# Tuning a minibinder for ribosomal protein bL9

The target is large ribosomal subunit protein bL9 from Gammaproteobacteria.

Target sequence: MKVILKESVNKLGKLGDIVNVKPGYARNCLIPQGHAVVANDASIEEFNKRKAELEKEAAQRLDVAKQLAEKLATLKLKLSVKSGEAGKLFGSVTTKDVLELFATHEVVLSKGQIRMPEEHIRYTGTHVITIKLHAEVHKDINLEIVSE

Starting binder sequence: DEKYKFLFFLKDEAEKISKLAKKGEIKKARRSLRRIIRALEEYLKKEDSKEIREVLRIAKQVEKIKNDKSFKQWVIYLLAQKLFELIKSMAEQ

The predicted pose of the binder on its target:
Amino acid sequence: MKVILKESVNKLGKLGDIVNVKPGYARNCLIPQGHAVVANDASIEEFNKRKAELEKEAAQRLDVAKQLAEKLATLKLKLSVKSGEAGKLFGSVTTKDVLELFATHEVVLSKGQIRMPEEHIRYTGTHVITIKLHAEVHKDINLEIVSE
Amino acid sequence: DEKYKFLFFLKDEAEKISKLAKKGEIKKARRSLRRIIRALEEYLKKEDSKEIREVLRIAKQVEKIKNDKSFKQWVIYLLAQKLFELIKSMAEQ
């Protein structure tokens, strides 16, 4: 009797494996306890479809990250702030300020995607920020801070 | 309780907006996004949360995107992901 394992079962297989077992073991142990389901064309197809969907979603996220990296390469990011003597800001540029700047270019990011410099941005001039677009895709971006 | 009613609404609406965007039904997706924003804002009146504020910011920034192709892209690959992450995080608390 063929069954699809819904979890790892010692000496039998891993989650998603299709294994042959004695019918009594399947009907009296594995299936009633929720450790397996009967493997038939419908259940096998459903499992493979779900796996394929997850792989497709992962590939789409990577593709979006690559497209965003290309868009970031074309951006000229300037942020106007109030400054005093020698270009010193009255405060600092925050992650929120950078997120809002990106949004004006139709780029929507989460806080976790932006790595600000360890030294706070307190002066006018060019500063480098790193954008994590994907585990495999990072981009260093120049941010120009100018006096209002 | 109020938390699980909110999470159930968000889960249903997050699935709906993703499906509508993939089908190219952008006007319906924009209406769904406004419902999501209202629900996030109403929950924040009862219980403040940095996590919910972050998702609300993302949702509002996506709402402002006038280009339909760009809107669709950001709904499918960022907003939906953040909504499901929020739902999972709150359900595990």

All structures and binding outcomes here are computed predictions, not measurements.

## 1. I58Y

Problem: In the starting binder, our first parent sequence, Ile58 on helix 3 rests against the target's loop residue Ser110. If I58Y is the only difference, does binding stay the same?

Solution: No, predicted binding decreases, and the parent sequence stays. The mutant has no reliable bound structure, so its contacts are unknown. An aromatic ring may fit poorly this close to the loop.

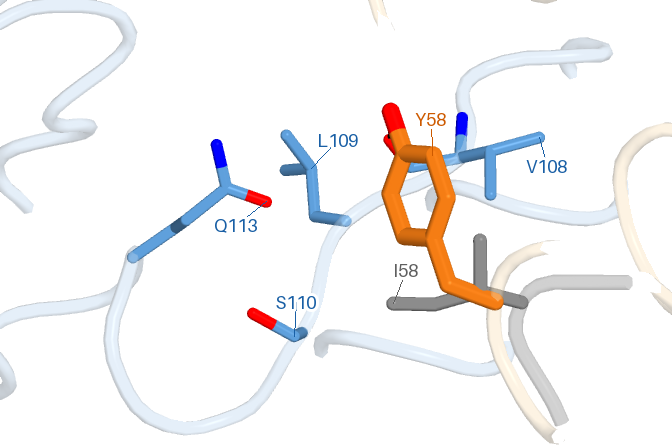
I58Y near target Val108, Leu109 and Ser110, with the old side chain in gray, the new one in orange and target residues in blue. In every panel, a dashed line is a polar contact in that particular model; the text counts only contacts that most of the models share.

## 2. E54N + R57Y + I58W

Problem: Along binder helix 3, Glu54 hydrogen-bonds to the backbone of target Lys111, Arg57 does likewise with target Leu109, and Ile58 meets target Ser110. Assess whether E54N + R57Y + I58W damages binding.

Solution: It does; modelled binding suffers badly, and the mutant is dropped. Its placement is uncertain, but bulky rings could crowd the target loop and disrupt the backbone hydrogen bonds.

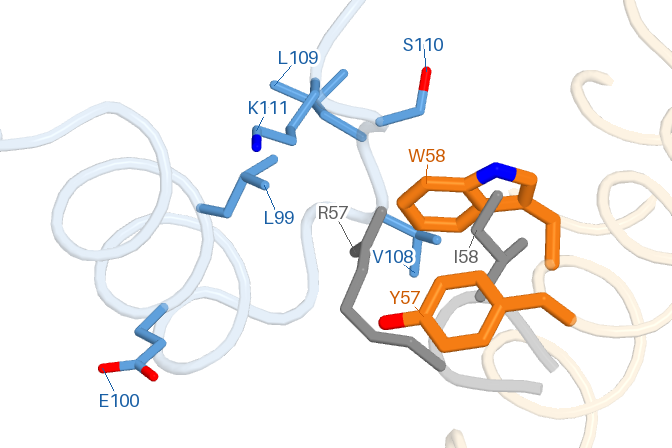
I58W and R57Y beside target Leu99 and Val108 through Lys111.

## 3. Q61Y + Y77Q + K82S

Problem: Binder Gln61 lies against target Ala103 and Val108. On binder helix 4, Tyr77 covers target Gln60 and Val64, hydrogen-bonding to the former, while Lys82 grazes target Ser110. Does Q61Y + Y77Q + K82S strengthen binding?

Solution: No, binding is predicted to get much weaker, so the parent sequence stands. No convincing complex emerges. Removing the ring from target Val64 may cost hydrophobic contact, though the substitutions cannot be judged separately.

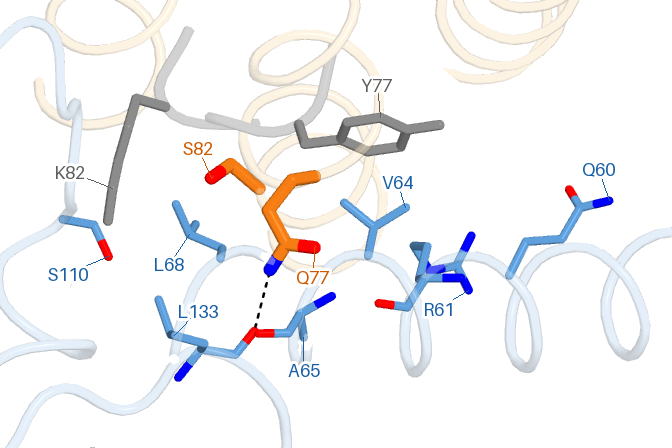
Y77Q and K82S with target Gln60, Val64 and Ser110.

## 4. E54Q + R57F + N67Y

Problem: Binder Glu54 and Arg57 hold the target backbone at Lys111 and Leu109, and Asn67, in a binder loop, brushes target Glu106. Claim: E54Q + R57F + N67Y binds better than the parent sequence. Agree or disagree?

Solution: Disagree; it is expected to bind far worse and is discarded. The bound geometry is unresolved, but a phenylalanine side chain cannot donate hydrogen bonds as arginine does, which may contribute.

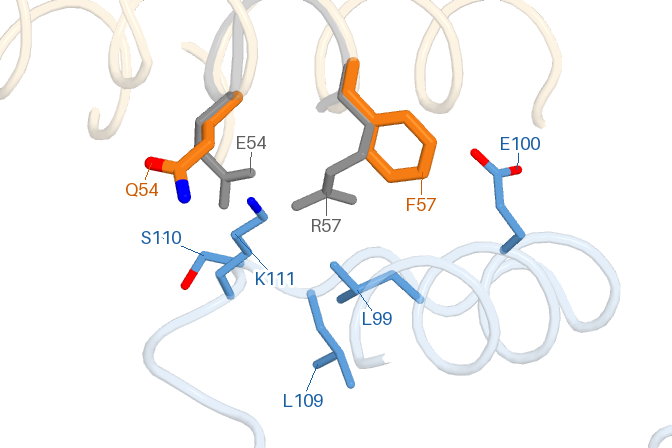
R57F and E54Q overlaid on the parent's pose, near target Leu99, Leu109 and Lys111.

## 5. Q61E + I65E + Y77E

Problem: Binder Gln61 contacts target Ala103 and Val108, binder Ile65 skims target Glu106 and Val108, and binder Tyr77 meets target Gln60 and Val64. Good or bad for binding: Q61E + I65E + Y77E?

Solution: Very bad, by prediction, and none is kept. With no dependable pose, we can only infer that the new carboxylates are costly to bury against nonpolar side chains, and might be repelled by target Glu106.

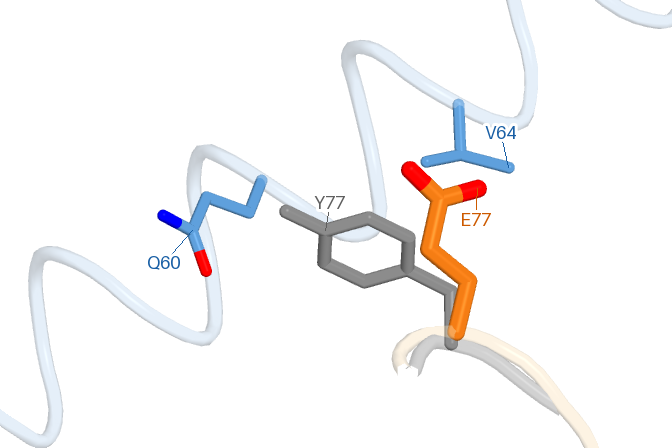
Y77E superimposed on the parent's pose, beside target Gln60 and Val64.

## 6. I58M + I65V + Y77S

Problem: The binder's Ile58 sits on target Ser110, its Ile65 lightly meets target Glu106 and Val108, and its Tyr77 covers target Gln60 and Val64. State how I58M + I65V + Y77S alters the interaction.

Solution: The computed interaction is greatly diminished, leaving the parent sequence in place. The mutant's contacts are unclear. Serine retains a hydroxyl but lacks tyrosine's reach and broad surface, one possible source of the loss.

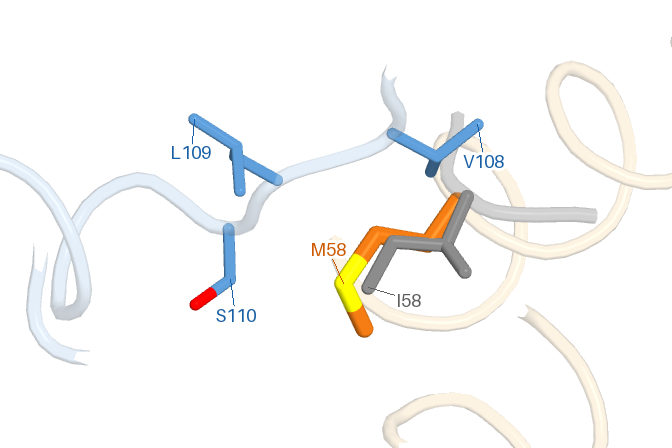
I58M next to target Val108, Leu109 and Ser110.

## 7. I58A + S70A + Y77F

Problem: Binder Ile58 contacts target Ser110, binder Ser70 just reaches target Glu106, and binder Tyr77 hydrogen-bonds to target Gln60. Would binding remain the same with I58A + S70A + Y77F?

Solution: No, it is predicted to fall sharply, with no settled binding mode, and the mutant is set aside. Keeping a ring at binder position 77 is not enough here. The missing hydroxyl or the shortened side chain at 58 could each matter.

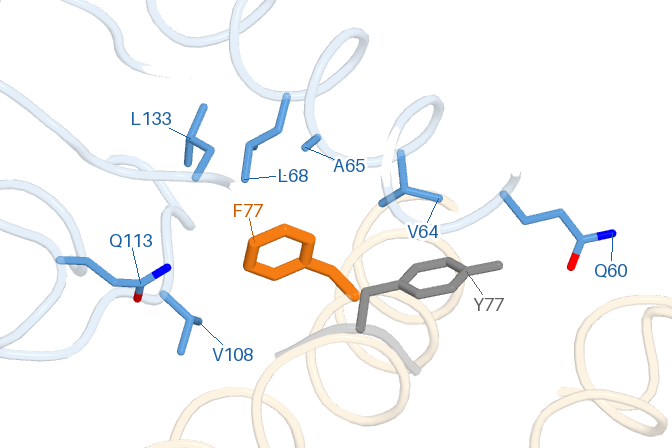
Y77F among target Gln60, Val64, Ala65 and Leu68.

## 8. I58K + I65V + L78Q

Problem: Binder Ile58 and Leu78 together cover the target loop from Val108 to Ser110, with binder Ile65 at the fringe near target Glu106. Assess whether I58K + I65V + L78Q harms binding.

Solution: It does; predicted binding suffers heavily, and the parent sequence is retained. No trustworthy pose results. Lysine and glutamine favor water, so they probably make poor replacements in this hydrophobic patch.

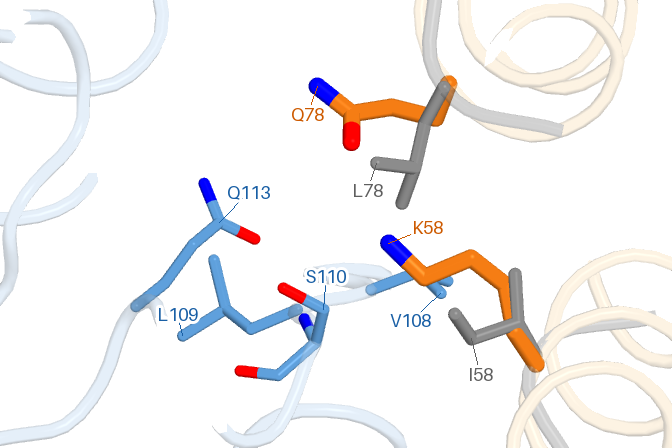
I58K and L78Q laid onto the parent's pose, with target Val108, Leu109 and Ser110.

## 9. E54Y + Q73R + Q81L

Problem: Binder Glu54 holds target Lys111. On binder helix 4, Gln73 grazes target Val64 and Gln67, while Gln81 has no consistent target partner. Does E54Y + Q73R + Q81L strengthen binding?

Solution: No, modelled binding gets far weaker, and the mutant is rejected. Its orientation is uncertain. Losing Glu54's hydrogen bond to the target backbone is a plausible cause, although the other substitutions may share the blame.

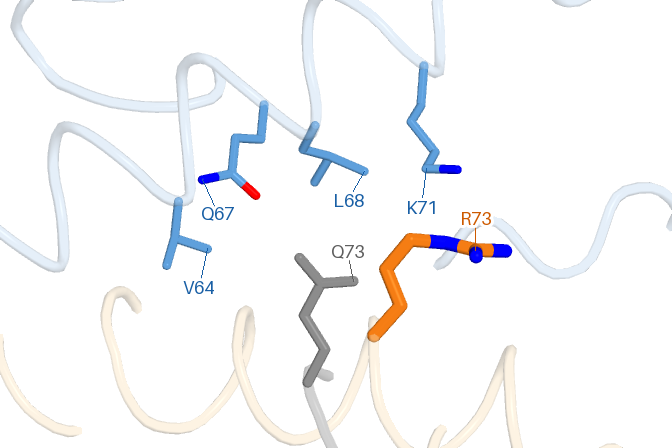
Q73R near target Val64, Gln67, Leu68 and Lys71.

## 10. Q61A

Problem: Gln61 reaches from binder helix 3 to target Ala103 and Val108. Claim: Q61A makes a better binder than the parent sequence. Agree or disagree?

Solution: Disagree; it is predicted to bind worse, so glutamine stays. The complex is too uncertain to inspect, but alanine's methyl group is probably too short to fill the same space. Even a polar side chain can supply useful packing.

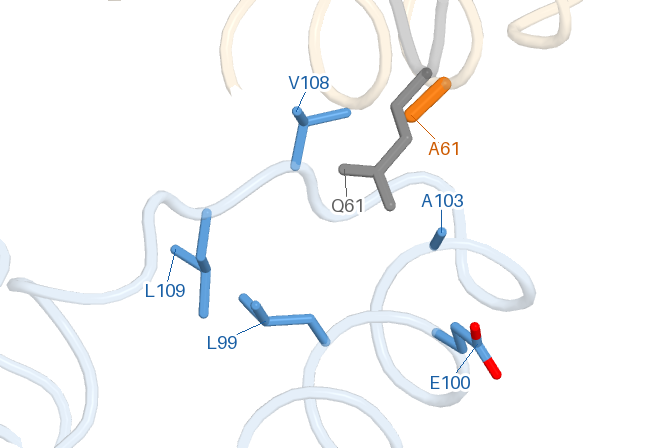
Q61A facing target Leu99, Ala103 and Val108.

## 11. Q61M + Q73E + L78F

Problem: Binder Gln61 and Leu78 both press on target Val108, and binder Gln73 brushes target Val64 and Gln67. Is Q61M + Q73E + L78F good or bad for binding?

Solution: Bad, with a large predicted loss, and the parent sequence is unchanged. No clear pose is found. Methionine and phenylalanine are both hydrophobic, so shape may matter around target Val108, though the added charge is another suspect.

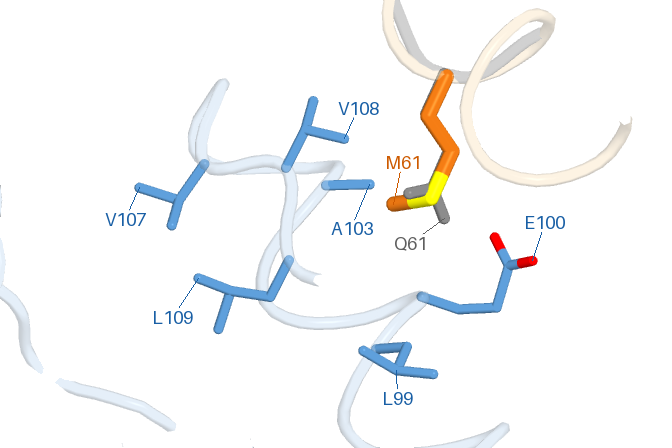
Q61M placed on the parent's pose, near target Leu99, Ala103 and Val108.

## 12. Q81M

Problem: Gln81, on binder helix 4, makes no lasting contact with the target. How does Q81M alter the interaction?

Solution: The predicted interaction is diminished, and the substitution is dropped. The mutant cannot be placed with confidence, and the parent's contacts do not explain the loss.

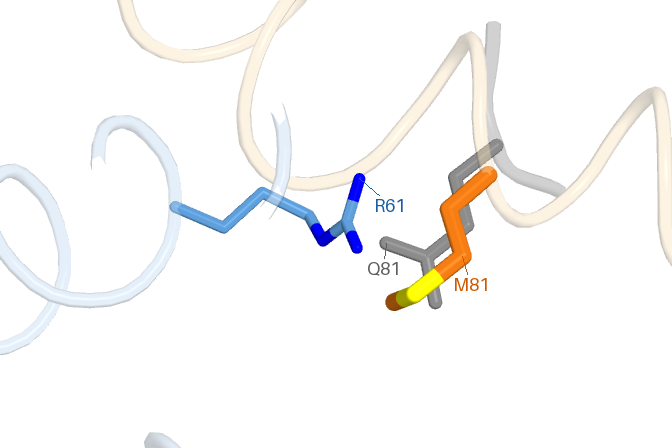
Q81M with target Arg61.

## 13. R57A

Problem: Binder Arg57 leans on target Leu99 and hydrogen-bonds to the backbone of target Leu109. If R57A is the only change, does binding hold steady?

Solution: No, computed binding drops steeply, with no reliable pose, so arginine stays. This mutant isolates the position's importance. Arginine likely does double duty, laying its long stem against the leucine while its charged tip donates to a backbone carbonyl. Alanine's side chain can do neither.

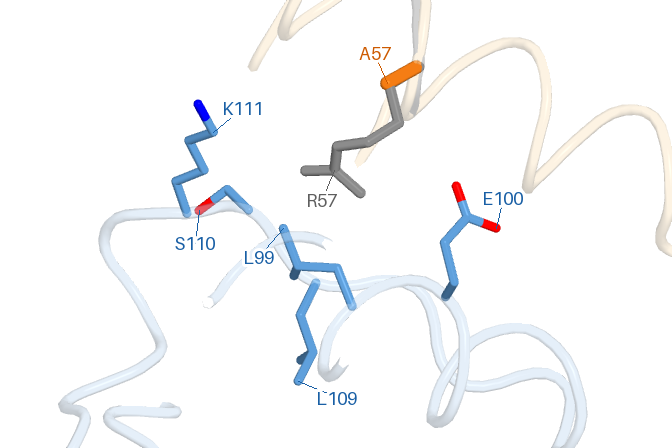
R57A overlaid on the parent's pose, beside target Leu99, Glu100 and Leu109.

## 14. N67L + Y77K + K82F

Problem: Binder Asn67 and Lys82 make glancing contact with target Glu106 and Ser110, respectively, while binder Tyr77 lies across target Gln60 and Val64. Assess whether N67L + Y77K + K82F damages binding.

Solution: It does; expected binding suffers severely, and the mutant is discarded. Its interface is undefined. A flexible, charged lysine may be a poor stand-in for a flat ring against the target helix.

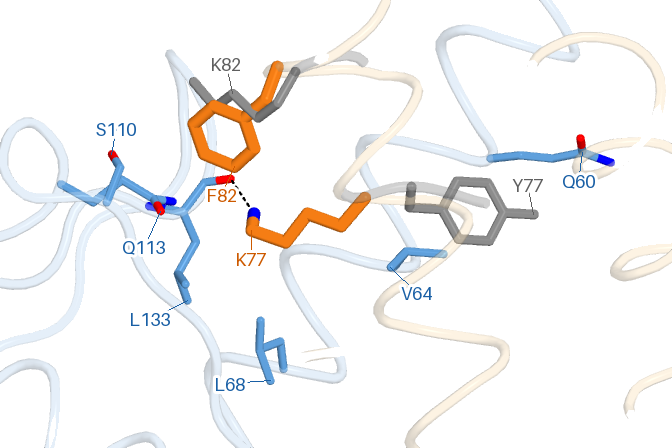
Y77K and K82F with target Gln60, Val64, Ser110 and Gln113.

## 15. D1S + I65V + K82Q

Problem: Binder Asp1 has no stable target contact, binder Ile65 skims target Glu106 and Val108, and binder Lys82 grazes target Ser110. Does D1S + I65V + K82Q strengthen binding?

Solution: Yes, it strengthens predicted binding, and this mutant becomes the parent sequence. In the binder loop, Val65 now settles against target Glu106. Binder Ser1 still has no steady partner, and Gln82 only brushes target Ser110.

The smaller valine may let the loops sit closer, but it cannot take sole credit. I65V also appears in mutants 6 and 8, where the accompanying substitutions presumably outweigh any benefit.

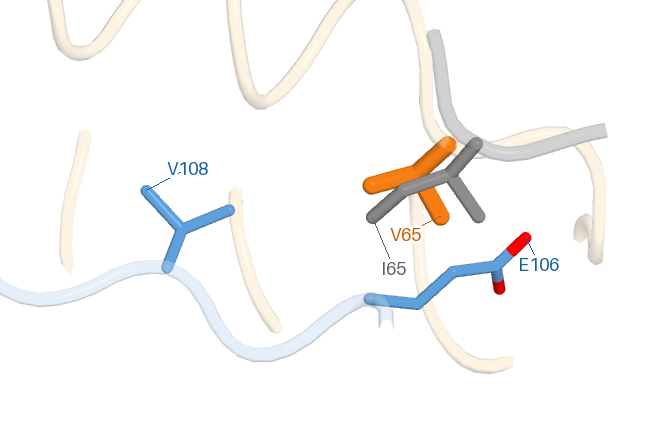
I65V beside target Glu106 and Val108.

## 16. K22M + E54D + L78I

Problem: Lys22 on binder helix 1 has no regular target partner. Binder Glu54 rests on target Lys111 and hydrogen-bonds to its backbone, and binder Leu78 covers target Val108 and Leu109. Claim: K22M + E54D + L78I improves on the new parent sequence. Agree or disagree?

Solution: Disagree; it is predicted to bind worse and is not carried forward, despite gaining contacts. Binder Met22 meets target Lys56, Glu57 and Gln60, binder Ile78 adds target Ser110, and binder Gln73 and Tyr77 gain packing against target Val64 and Ala65, respectively.

Binder Asp54, however, trades the backbone hydrogen bond for a salt bridge with target Lys111, which now lies close to the binder's own positive Lys50. The lost bond and that repulsion may outweigh the extra packing.

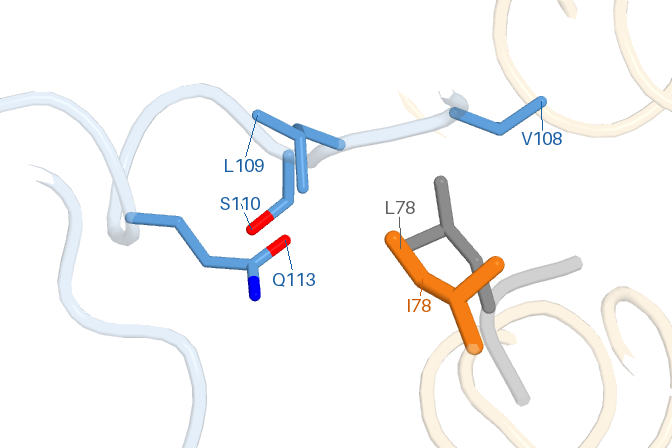
L78I against target Val108, Leu109 and Ser110.

## 17. W74Q

Problem: Trp74 on binder helix 4 touches target Leu68, Val107 and Val108, and hydrogen-bonds to the backbone of target Glu106. Good or bad for binding: W74Q?

Solution: Good; modelled binding improves, and the substitution is kept. Gln74 gives up target Leu68 and Val107 but still lies against Val108, and it hydrogen-bonds to the backbone of both Glu106 and Val108. Binder Gln73 also settles onto target Val64.

Glutamine's amide can both donate and accept hydrogen bonds, whereas tryptophan's ring NH only donates. That probably makes it the better match for exposed loop backbone.

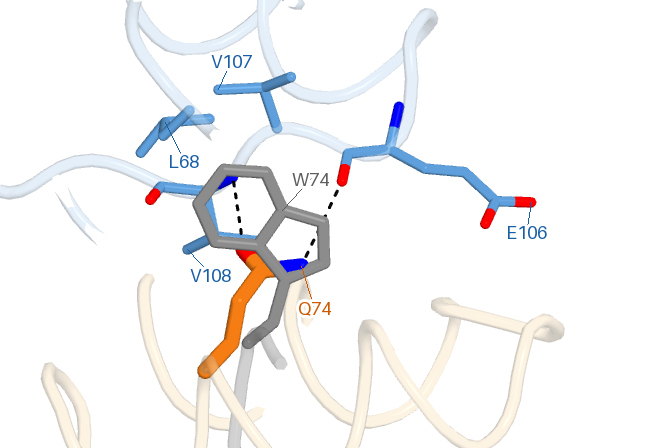
W74Q with target Leu68, Glu106, Val107 and Val108.

## What this target wants

The best design is mutant 17, which carries D1S + I65V + W74Q + K82Q. Its interface is confidently modelled, and it is predicted to bind far better than the starting binder.

Final binder sequence: SEKYKFLFFLKDEAEKISKLAKKGEIKKARRSLRRIIRALEEYLKKEDSKEIREVLRIAKQVEKVKNDKSFKQQVIYLLAQQLFELIKSMAEQ

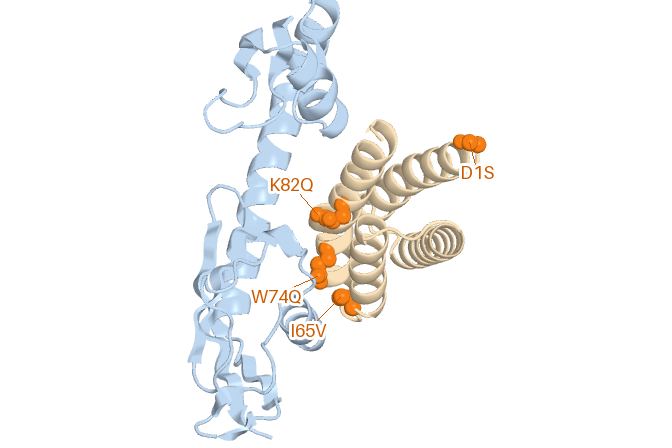
The whole final complex, with the target in pale blue, the binder in pale orange and side chains that differ from the start as orange spheres.

The predictions favor a binder that hydrogen-bonds to the target backbone from Glu106 to Lys111. Binder Gln74 offers an amide to target Glu106 and Val108, binder Arg57 reaches target Leu109 while resting on Leu99, and binder Glu54 has the length to reach the backbone of target Lys111.

They also favor snug packing around target Val108, supplied by the binder's aliphatic Ile58, Val62 and Leu78 together with Gln61. On the target helix, binder Tyr77 lays its ring against Arg61 and Val64, with binder Gln73 alongside. Every mutant replacing Tyr77 fares far worse, though none changes it alone. Likewise, binder Ser1, Val65 and Gln82 are supported only as a group.

The single substitutions argue against trimming binder Arg57 or Gln61 to alanine, putting tyrosine at position 58, or putting methionine at 81. The combined mutants suggest, less firmly, avoiding new charges in the hydrophobic patch and positive charge close to target Lys111. Extra contacts alone do not ensure better predicted binding, and matching the target's exposed backbone appears to matter more.